User: A tryptophan sits on a strand of this bacterial BMC domain-containing protein, beside a helix with both hydrophobic and charged residues. What does that site want from a minibinder?

The target is MGNAYGFFEIPSTTAAIDALDIMCKTANVEFITWEKKLGGRLVTIIIRGSVSDVKQAIETAARSAIKKPAATVVIANPHEEIIKLVKKSASRLTNISTAWNDEME

The starting binder is NEEEESREEKRAKLIYELLKEVIEVEDDEEERRLGLEIAKRKAESGAYRKEFRKLVEEIKKRL

This is the structural model for those sequences.
């Protein structure tokens, strides 16, 4: 599994779920977590995979999701501090099974 | 192909869990209508169809 991170920010919690479904169907990427701001009116999805898989997933979701993203970022080789922040964010996710949470065990 | 079926089921489970969480707390009617459309789509084909059908009915009760 690659270690590139993808960040996909969209102005709707429900539209974020649609985008995530597209991303995971399109490429071999894993959902790490999401961060909801403004009461869910701004949501950032964080995925992980190879650089090429993450780029493909984000590009396809940006074209095909119910709403356009406000921002997207791909970090090919995330700095250790970025990884720590993402892991801390993911640890707050409850009742949702993800590959990253399984790896923490 | 078992590996593709496992990935599809894992994806469907993830989408179901996230959508169910949103529906439990979402007050915005337009967000609920979008959630209904996603659930209906997932209920038509793919893994977790039975669970998504139940979720469709749950969302309708809240519209």
């Amino acid at each position: 599994m690659g270690n590139a991170y993808g960040f996909f920010e969209i102005p709707s919690t429900t539209a974020a779920i649609d985008a995530l479904d597209i991303m995971c169907k399109t490429a071999n990427v894993e959902f790490i977590t999401w961060e909801k701001k403004l009461g869910g009116r701004l949501v950032t999805i964080i995925i992980r995979g190879s650089v090429s898989d993450v780029k493909q997933a984000i590009e396809t979701a940006a074209r095909s999701a119910i709403k356009k993203p406000a921002a997207t970022v791909v970090i090919a080789n995330p700095h250790e501090e970025i990884i720590k922040l993402v892991k801390k964010s993911a640890s707050r996710l409850t009742n949702i099974s993800t590959a990253w949470n399984d790896e923490m065990e | 192909n078992e590996e593709e079926e496992s990935r599809e089921e894992k994806r469907a489970k993830l989408i179901y869990e996230l959508l169910k969480e949103v529906i439990e707390v979402e007050d915005d009617e337009e967000e609920r209508r979008l959630g209904l459309e996603i659930a209906k789509r997932k209920a038509e084909s793919g893994a977790y169809r039975k669970e998504f059908r139940k979720l469709v009915e749950e969302i309708k009760k809240r519209l």

Advisor: Every structure and outcome here is computed, with nothing measured at the bench. The binder's first helix lays Leu14, Ile15, Leu18, Leu19 and Val22 across a patch comprising target Ile17, Leu20, Phe31 and Trp34. Its second helix brings Glu31 to target Ser12 and Thr14, and Arg41 to target Asp18 and Asp21.

User: With that binder as the parent sequence, what do Glu17Tyr, Leu19Lys and Glu31Lys do?

Advisor: The modelled interface deteriorates sharply, leaving no reliable pose. Leu19 normally covers target Ile17, and lysine cannot accept hydrogen bonds as Glu31 does, so either loss could matter.

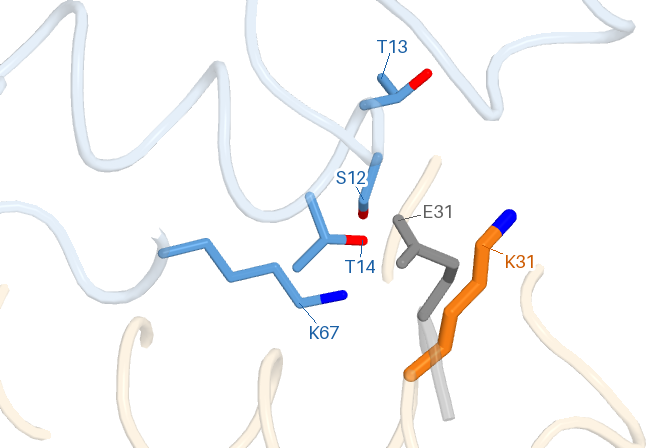
Glu31Lys near target Ser12, Thr14 and Lys67, with the old side chain gray, the new one orange and target residues blue. These views use one predicted model apiece and draw its polar contacts as dashes; the description keeps to bonds found in a majority of the models.

User: And Arg7Tyr, Leu14Met and Glu31Ile?

Advisor: This mutant is predicted to bind far more weakly and cannot be placed confidently. Isoleucine lacks Glu31's hydrogen-bonding carboxylate, while methionine may fit target Leu20 and Phe31 less well.

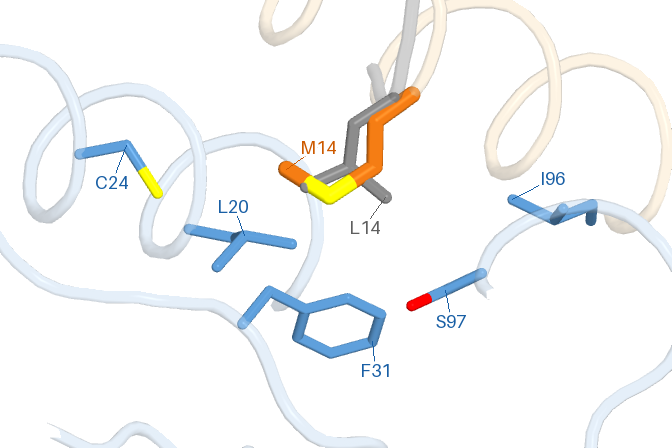
Leu14Met near target Leu20, Cys24 and Phe31.

User: What about Arg11Gln, Leu18Asn, Glu21Lys and Glu31Met?

Advisor: The modelled interface deteriorates. In a shifted pose, Met31 rests against target Thr14 and Lys67 without the old hydrogen bonds. Asn18 keeps target Trp34 but loses Ile17 and Phe31, and Gln11 gives up the salt bridge to target Asp21.

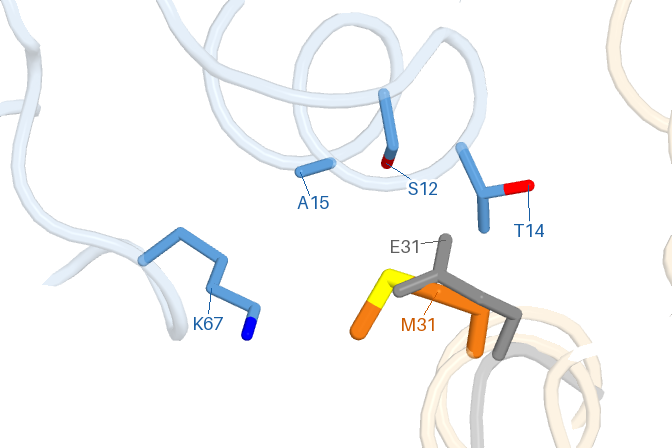
Glu31Met near target Ser12, Thr14 and Lys67, with the old binder overlaid on the new pose.

User: How do Arg7Pro, Leu14Ile, Leu18Gln and Glu31Val fare?

Advisor: Predicted binding is much weaker. Binder positions 14 and 18 leave the hydrophobic patch for the region around target Ile96, and Val31 only grazes target Thr14. Proline may also disturb the helix.

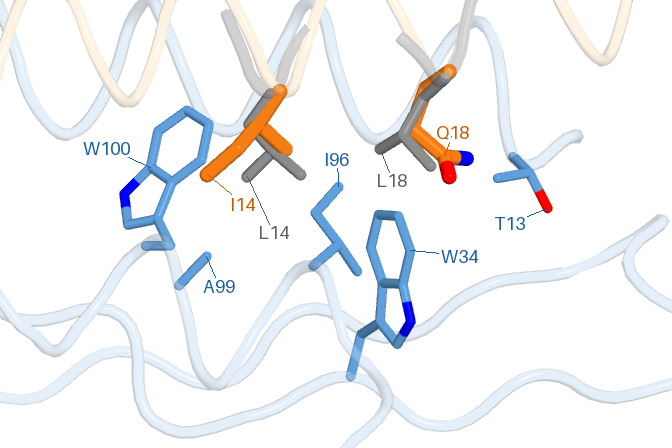
Leu14Ile and Leu18Gln near target Trp34, Ile96 and Trp100, with the old binder overlaid on the new pose.

User: Next, Arg11Lys, Leu34Glu, Arg41Thr and Lys42Arg?

Advisor: The modelled interface deteriorates badly. Glu34 gains a salt bridge to target Lys67, but neither Lys11 nor Thr41 keeps arginine's pairing with the target aspartates. Arg42 still pairs with target Asp21, though it sits near the target's like-charged Lys25.

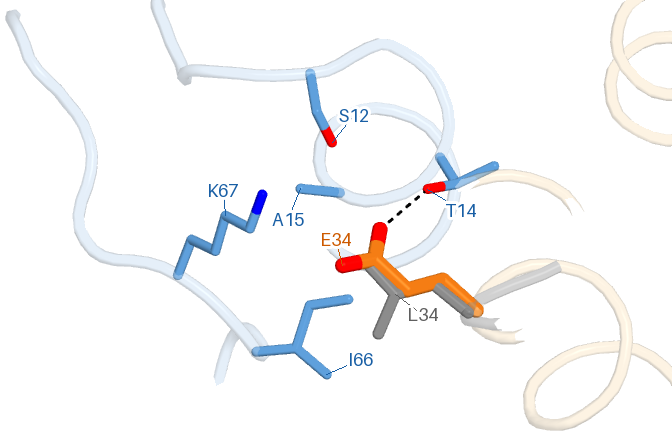
Leu34Glu near target Thr14, Ile66 and Lys67.

User: What follows from Glu17His, Leu34Val and Lys42Glu?

Advisor: Predicted binding is essentially unchanged, so the parent sequence stays. Val34 keeps target Thr14 and adds Ile66. Glu42 swaps a salt bridge with target Asp21 for one with Lys25, but now faces Asp21's like charge, perhaps an even trade.

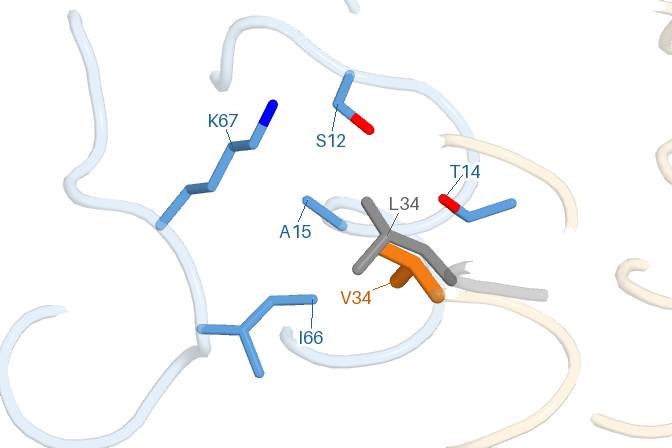
Leu34Val near target Thr14 and Ile66.

User: Suppose we take Leu14Trp, Leu18Phe and Lys42Tyr?

Advisor: The mutant is predicted to bind much more weakly. The binder shifts, with positions 14 and 18 losing target Leu20, Phe31 and Trp34, which suggests the rings are too bulky. Tyr42 reaches target Asp21 with a hydrogen bond in place of a salt bridge.

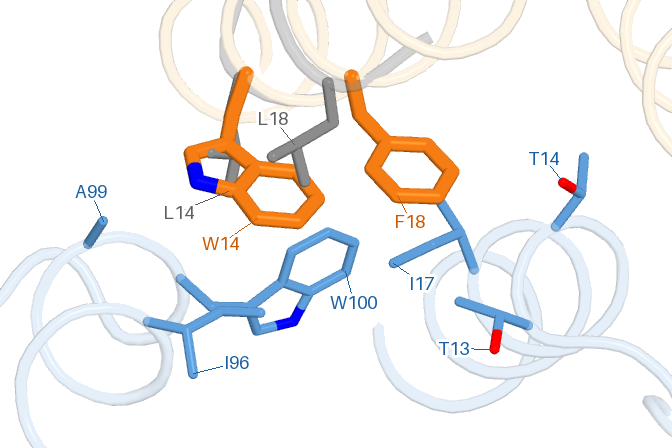
Leu14Trp and Leu18Phe near target Ile17, Ile96 and Trp100, with the old binder overlaid on the new pose.

User: And Arg11Leu, Glu21Asp and Arg41Gln?

Advisor: The modelled interface holds about level, and the parent sequence is kept. Both arginines' salt bridges disappear, so they are not indispensable. Leu11 still lies against target Cys24 and Lys25, and new hydrogen bonds from binder Arg7 to the target backbone may compensate.

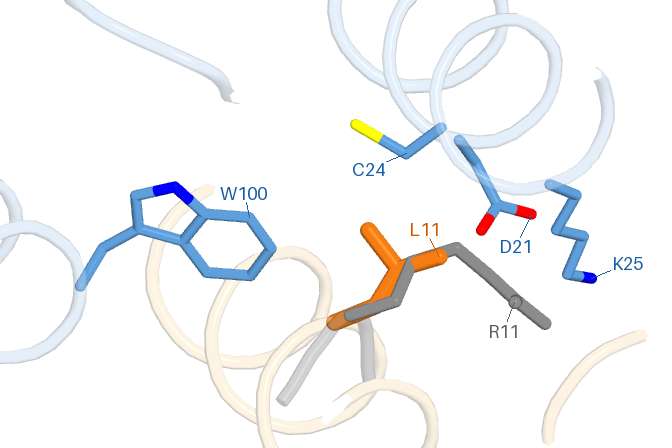
Arg11Leu near target Asp21, Cys24 and Lys25.

User: What happens with Glu2Tyr, Val22Glu and Leu34Ile?

Advisor: The modelled interface improves, and this mutant becomes the parent sequence. Glu22 keeps valine's contacts with target Thr13 and Ile17, loses Trp34 and gains a salt bridge to Lys36. Ile34 adds target Ile66, while Tyr2 makes no lasting contact. The new bridge and packing plausibly both help, though neither is tested alone.

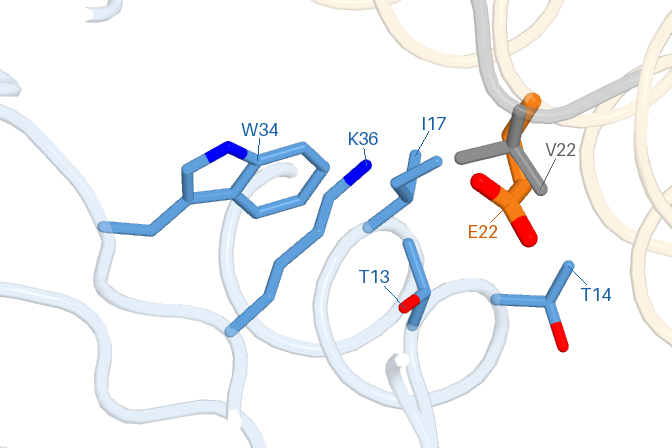
Val22Glu near target Thr13, Ile17 and Lys36.

User: From there, Arg11Ile, Leu14Asn, Glu22Lys and Lys42Val?

Advisor: Predicted binding weakens greatly. Lys22 cannot pair with target Lys36, and polar Asn14 loses target Phe31. Ile11 also forfeits arginine's hydrogen bonds, and Val42 the salt bridge to target Asp21.

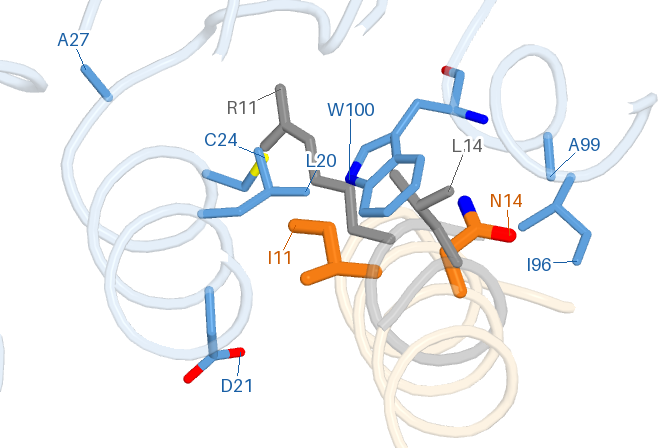
Arg11Ile and Leu14Asn near target Leu20, Cys24 and Ile96.

User: How about Ile15Lys, Glu17Ser, Asp28Ser and Glu31Ser?

Advisor: The modelled interface deteriorates severely, with no dependable pose. Lysine puts a charge where Ile15 meets target Leu20, and serine is probably too short to replace Glu31's bonds to target Ser12, Thr14 and Lys67.

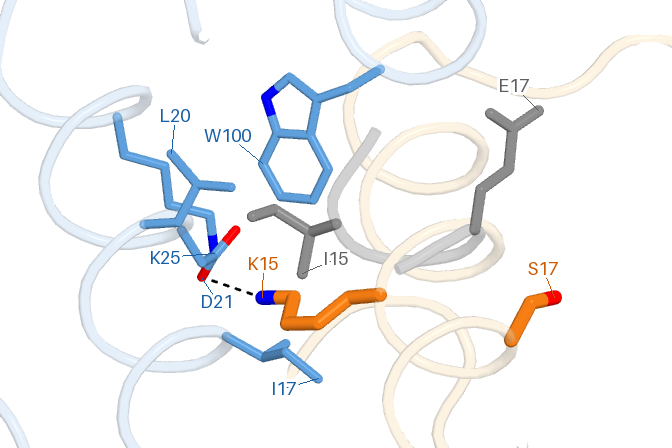
Ile15Lys and Glu17Ser near target Ile17, Leu20 and Asp21.

User: And Ile15Tyr, Leu19Tyr and Arg41Lys?

Advisor: Far weaker binding is predicted, and the binder's placement is uncertain. Two tyrosines may crowd target Ile17 and Leu20, which compact aliphatic side chains cover in the parent sequence.

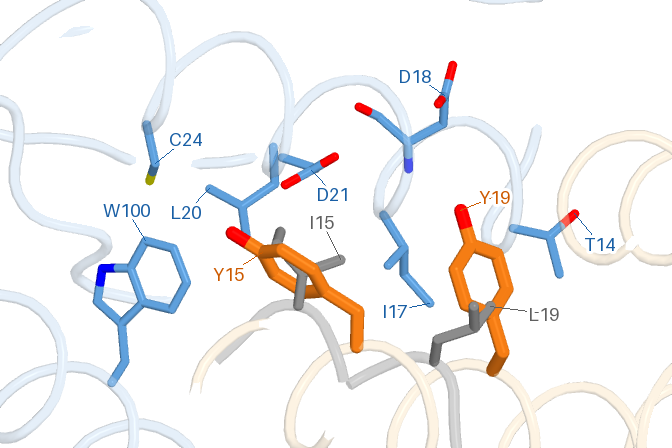
Ile15Tyr and Leu19Tyr near target Ile17, Leu20 and Asp21.

User: What do Leu18Tyr, Glu31Ser, Ile34Trp and Ile38Met give?

Advisor: They give a much poorer modelled interface, without a trustworthy pose. Glu31's carboxylate is gone, and large rings may not fit where Leu18 meets target Trp34 or Ile34 meets target Thr14.

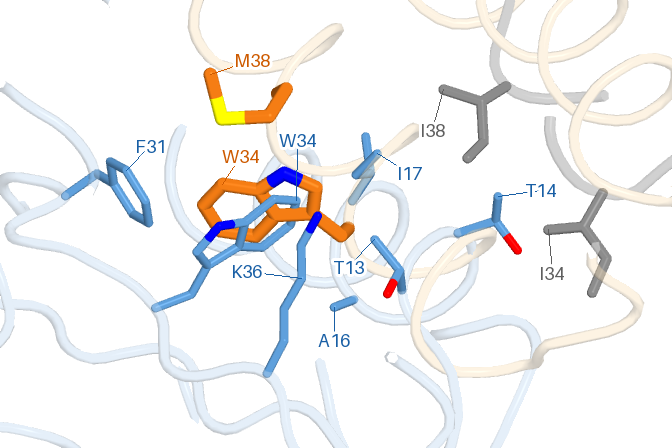
Ile34Trp and Ile38Met near target Thr14, Ile17 and Trp34, with the mutant overlaid on the earlier pose.

User: Then Lys13Leu, Glu37Ile, Ile38Val and Lys42Met?

Advisor: This mutant is predicted to bind more tightly and becomes the parent sequence. Ile37 reaches target Ile66, which glutamate does not, possibly extending the hydrophobic contact. Val38 keeps target Asp18 but loses Ile17, and Leu13 has no stable partner. Met42 only brushes target Asp21, while binder Arg11 regains the salt bridge to it that it has in the starting binder.

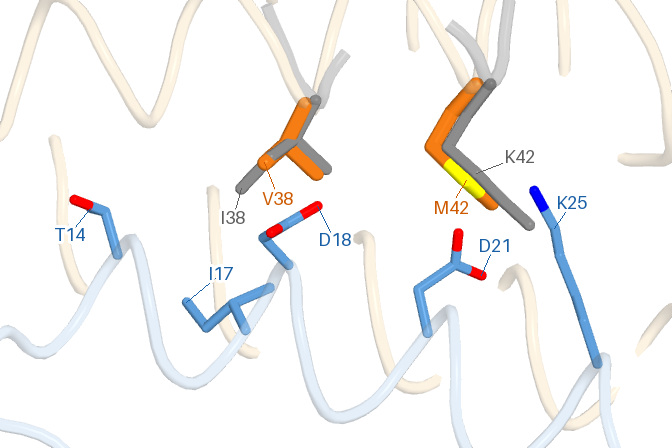
Ile38Val and Lys42Met near target Asp18, Asp21 and Lys25.

User: What about Ile15Pro, Ile34Trp and Val38His?

Advisor: The modelled interface deteriorates drastically, and no convincing pose emerges. Proline probably distorts the helix over target Ile17 and Leu20, and tryptophan may overfill Ile34's place among target Thr14, Ala15, Ile66 and Lys67.

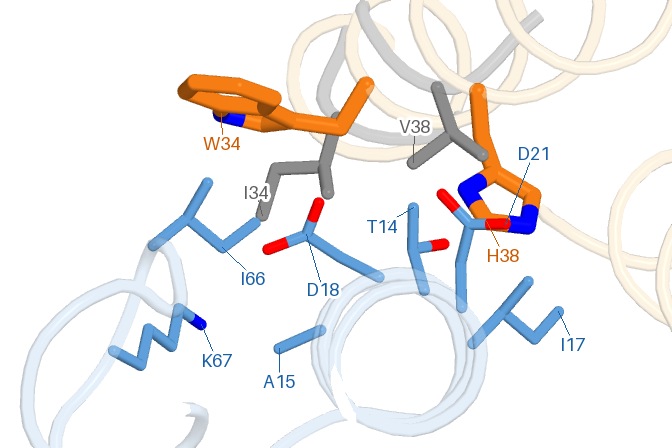
Ile34Trp and Val38His near target Thr14, Asp18 and Ile66.

User: And Ile15Val, Glu22Asp and Arg41Lys?

Advisor: Predicted binding is far weaker. Val15 loses target Ile17 and Leu20, and Asp22 hydrogen-bonds to target Thr14 instead of pairing with Lys36. Lys41 keeps both salt bridges, so the shorter reach at binder positions 15 and 22 is the likelier cause.

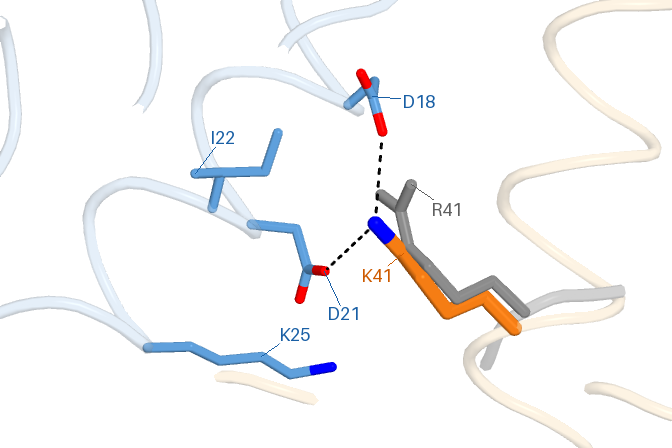
Arg41Lys near target Asp18, Asp21 and Lys25.

User: How do Arg7Phe, Leu19Ile and Arg41Phe turn out?

Advisor: The modelled interface worsens greatly, and the pose is unresolved. Phenylalanine can replace neither Arg7's hydrogen bond to target Asn28 nor Arg41's salt bridges, and isoleucine may meet target Ile17 differently.

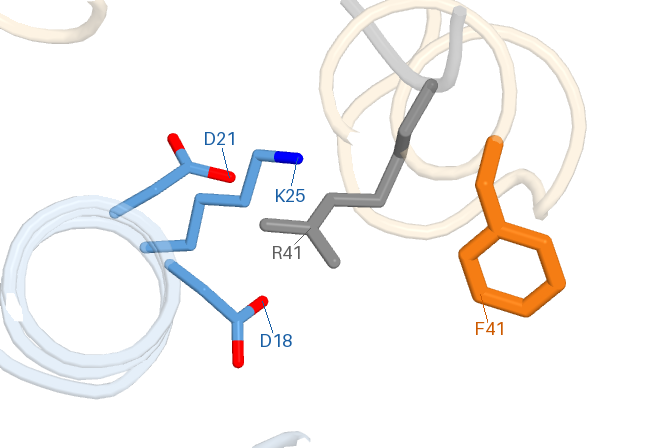
Arg41Phe near target Asp18, Asp21 and Lys25, with the mutant overlaid on the earlier pose.

User: Which design is best overall?

Advisor: The current parent sequence, which has a confidently modelled interface and is predicted to bind more tightly than the start. It carries Glu2Tyr, Lys13Leu, Val22Glu, Leu34Ile, Glu37Ile, Ile38Val and Lys42Met.

Its sequence is NYEEESREEKRALLIYELLKEEIEVEDDEEERRIGLIVAKRMAESGAYRKEFRKLVEEIKKRL

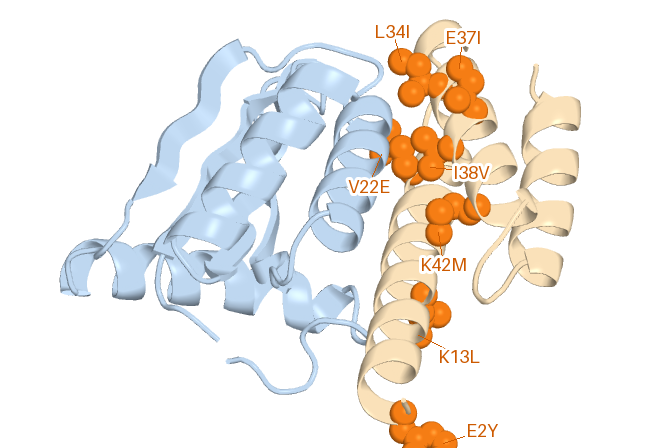
The final complex, with the target pale blue, the binder pale orange and side chains that differ from the start as orange spheres.

User: So what does this target want?

Advisor: The predictions favor leucine at binder positions 14, 18 and 19 and isoleucine at 15, covering target Ile17, Leu20, Phe31 and Trp34. They favor Glu31 for hydrogen bonds to target Ser12 and Thr14, Glu22 for reaching target Lys36, and compact hydrophobic residues at binder positions 34 and 37 against target Ile66. Binder Arg11 and Arg41 suit the target's aspartates, though one mutant does as well without them, and binder position 42 needs no positive charge.

Because the mutations come in groups, individual effects remain inferences. Still, the predictions argue against replacing Glu31, shortening Ile15 or Glu22, putting proline in the first helix, or bringing bulky rings or polar side chains onto the hydrophobic patch.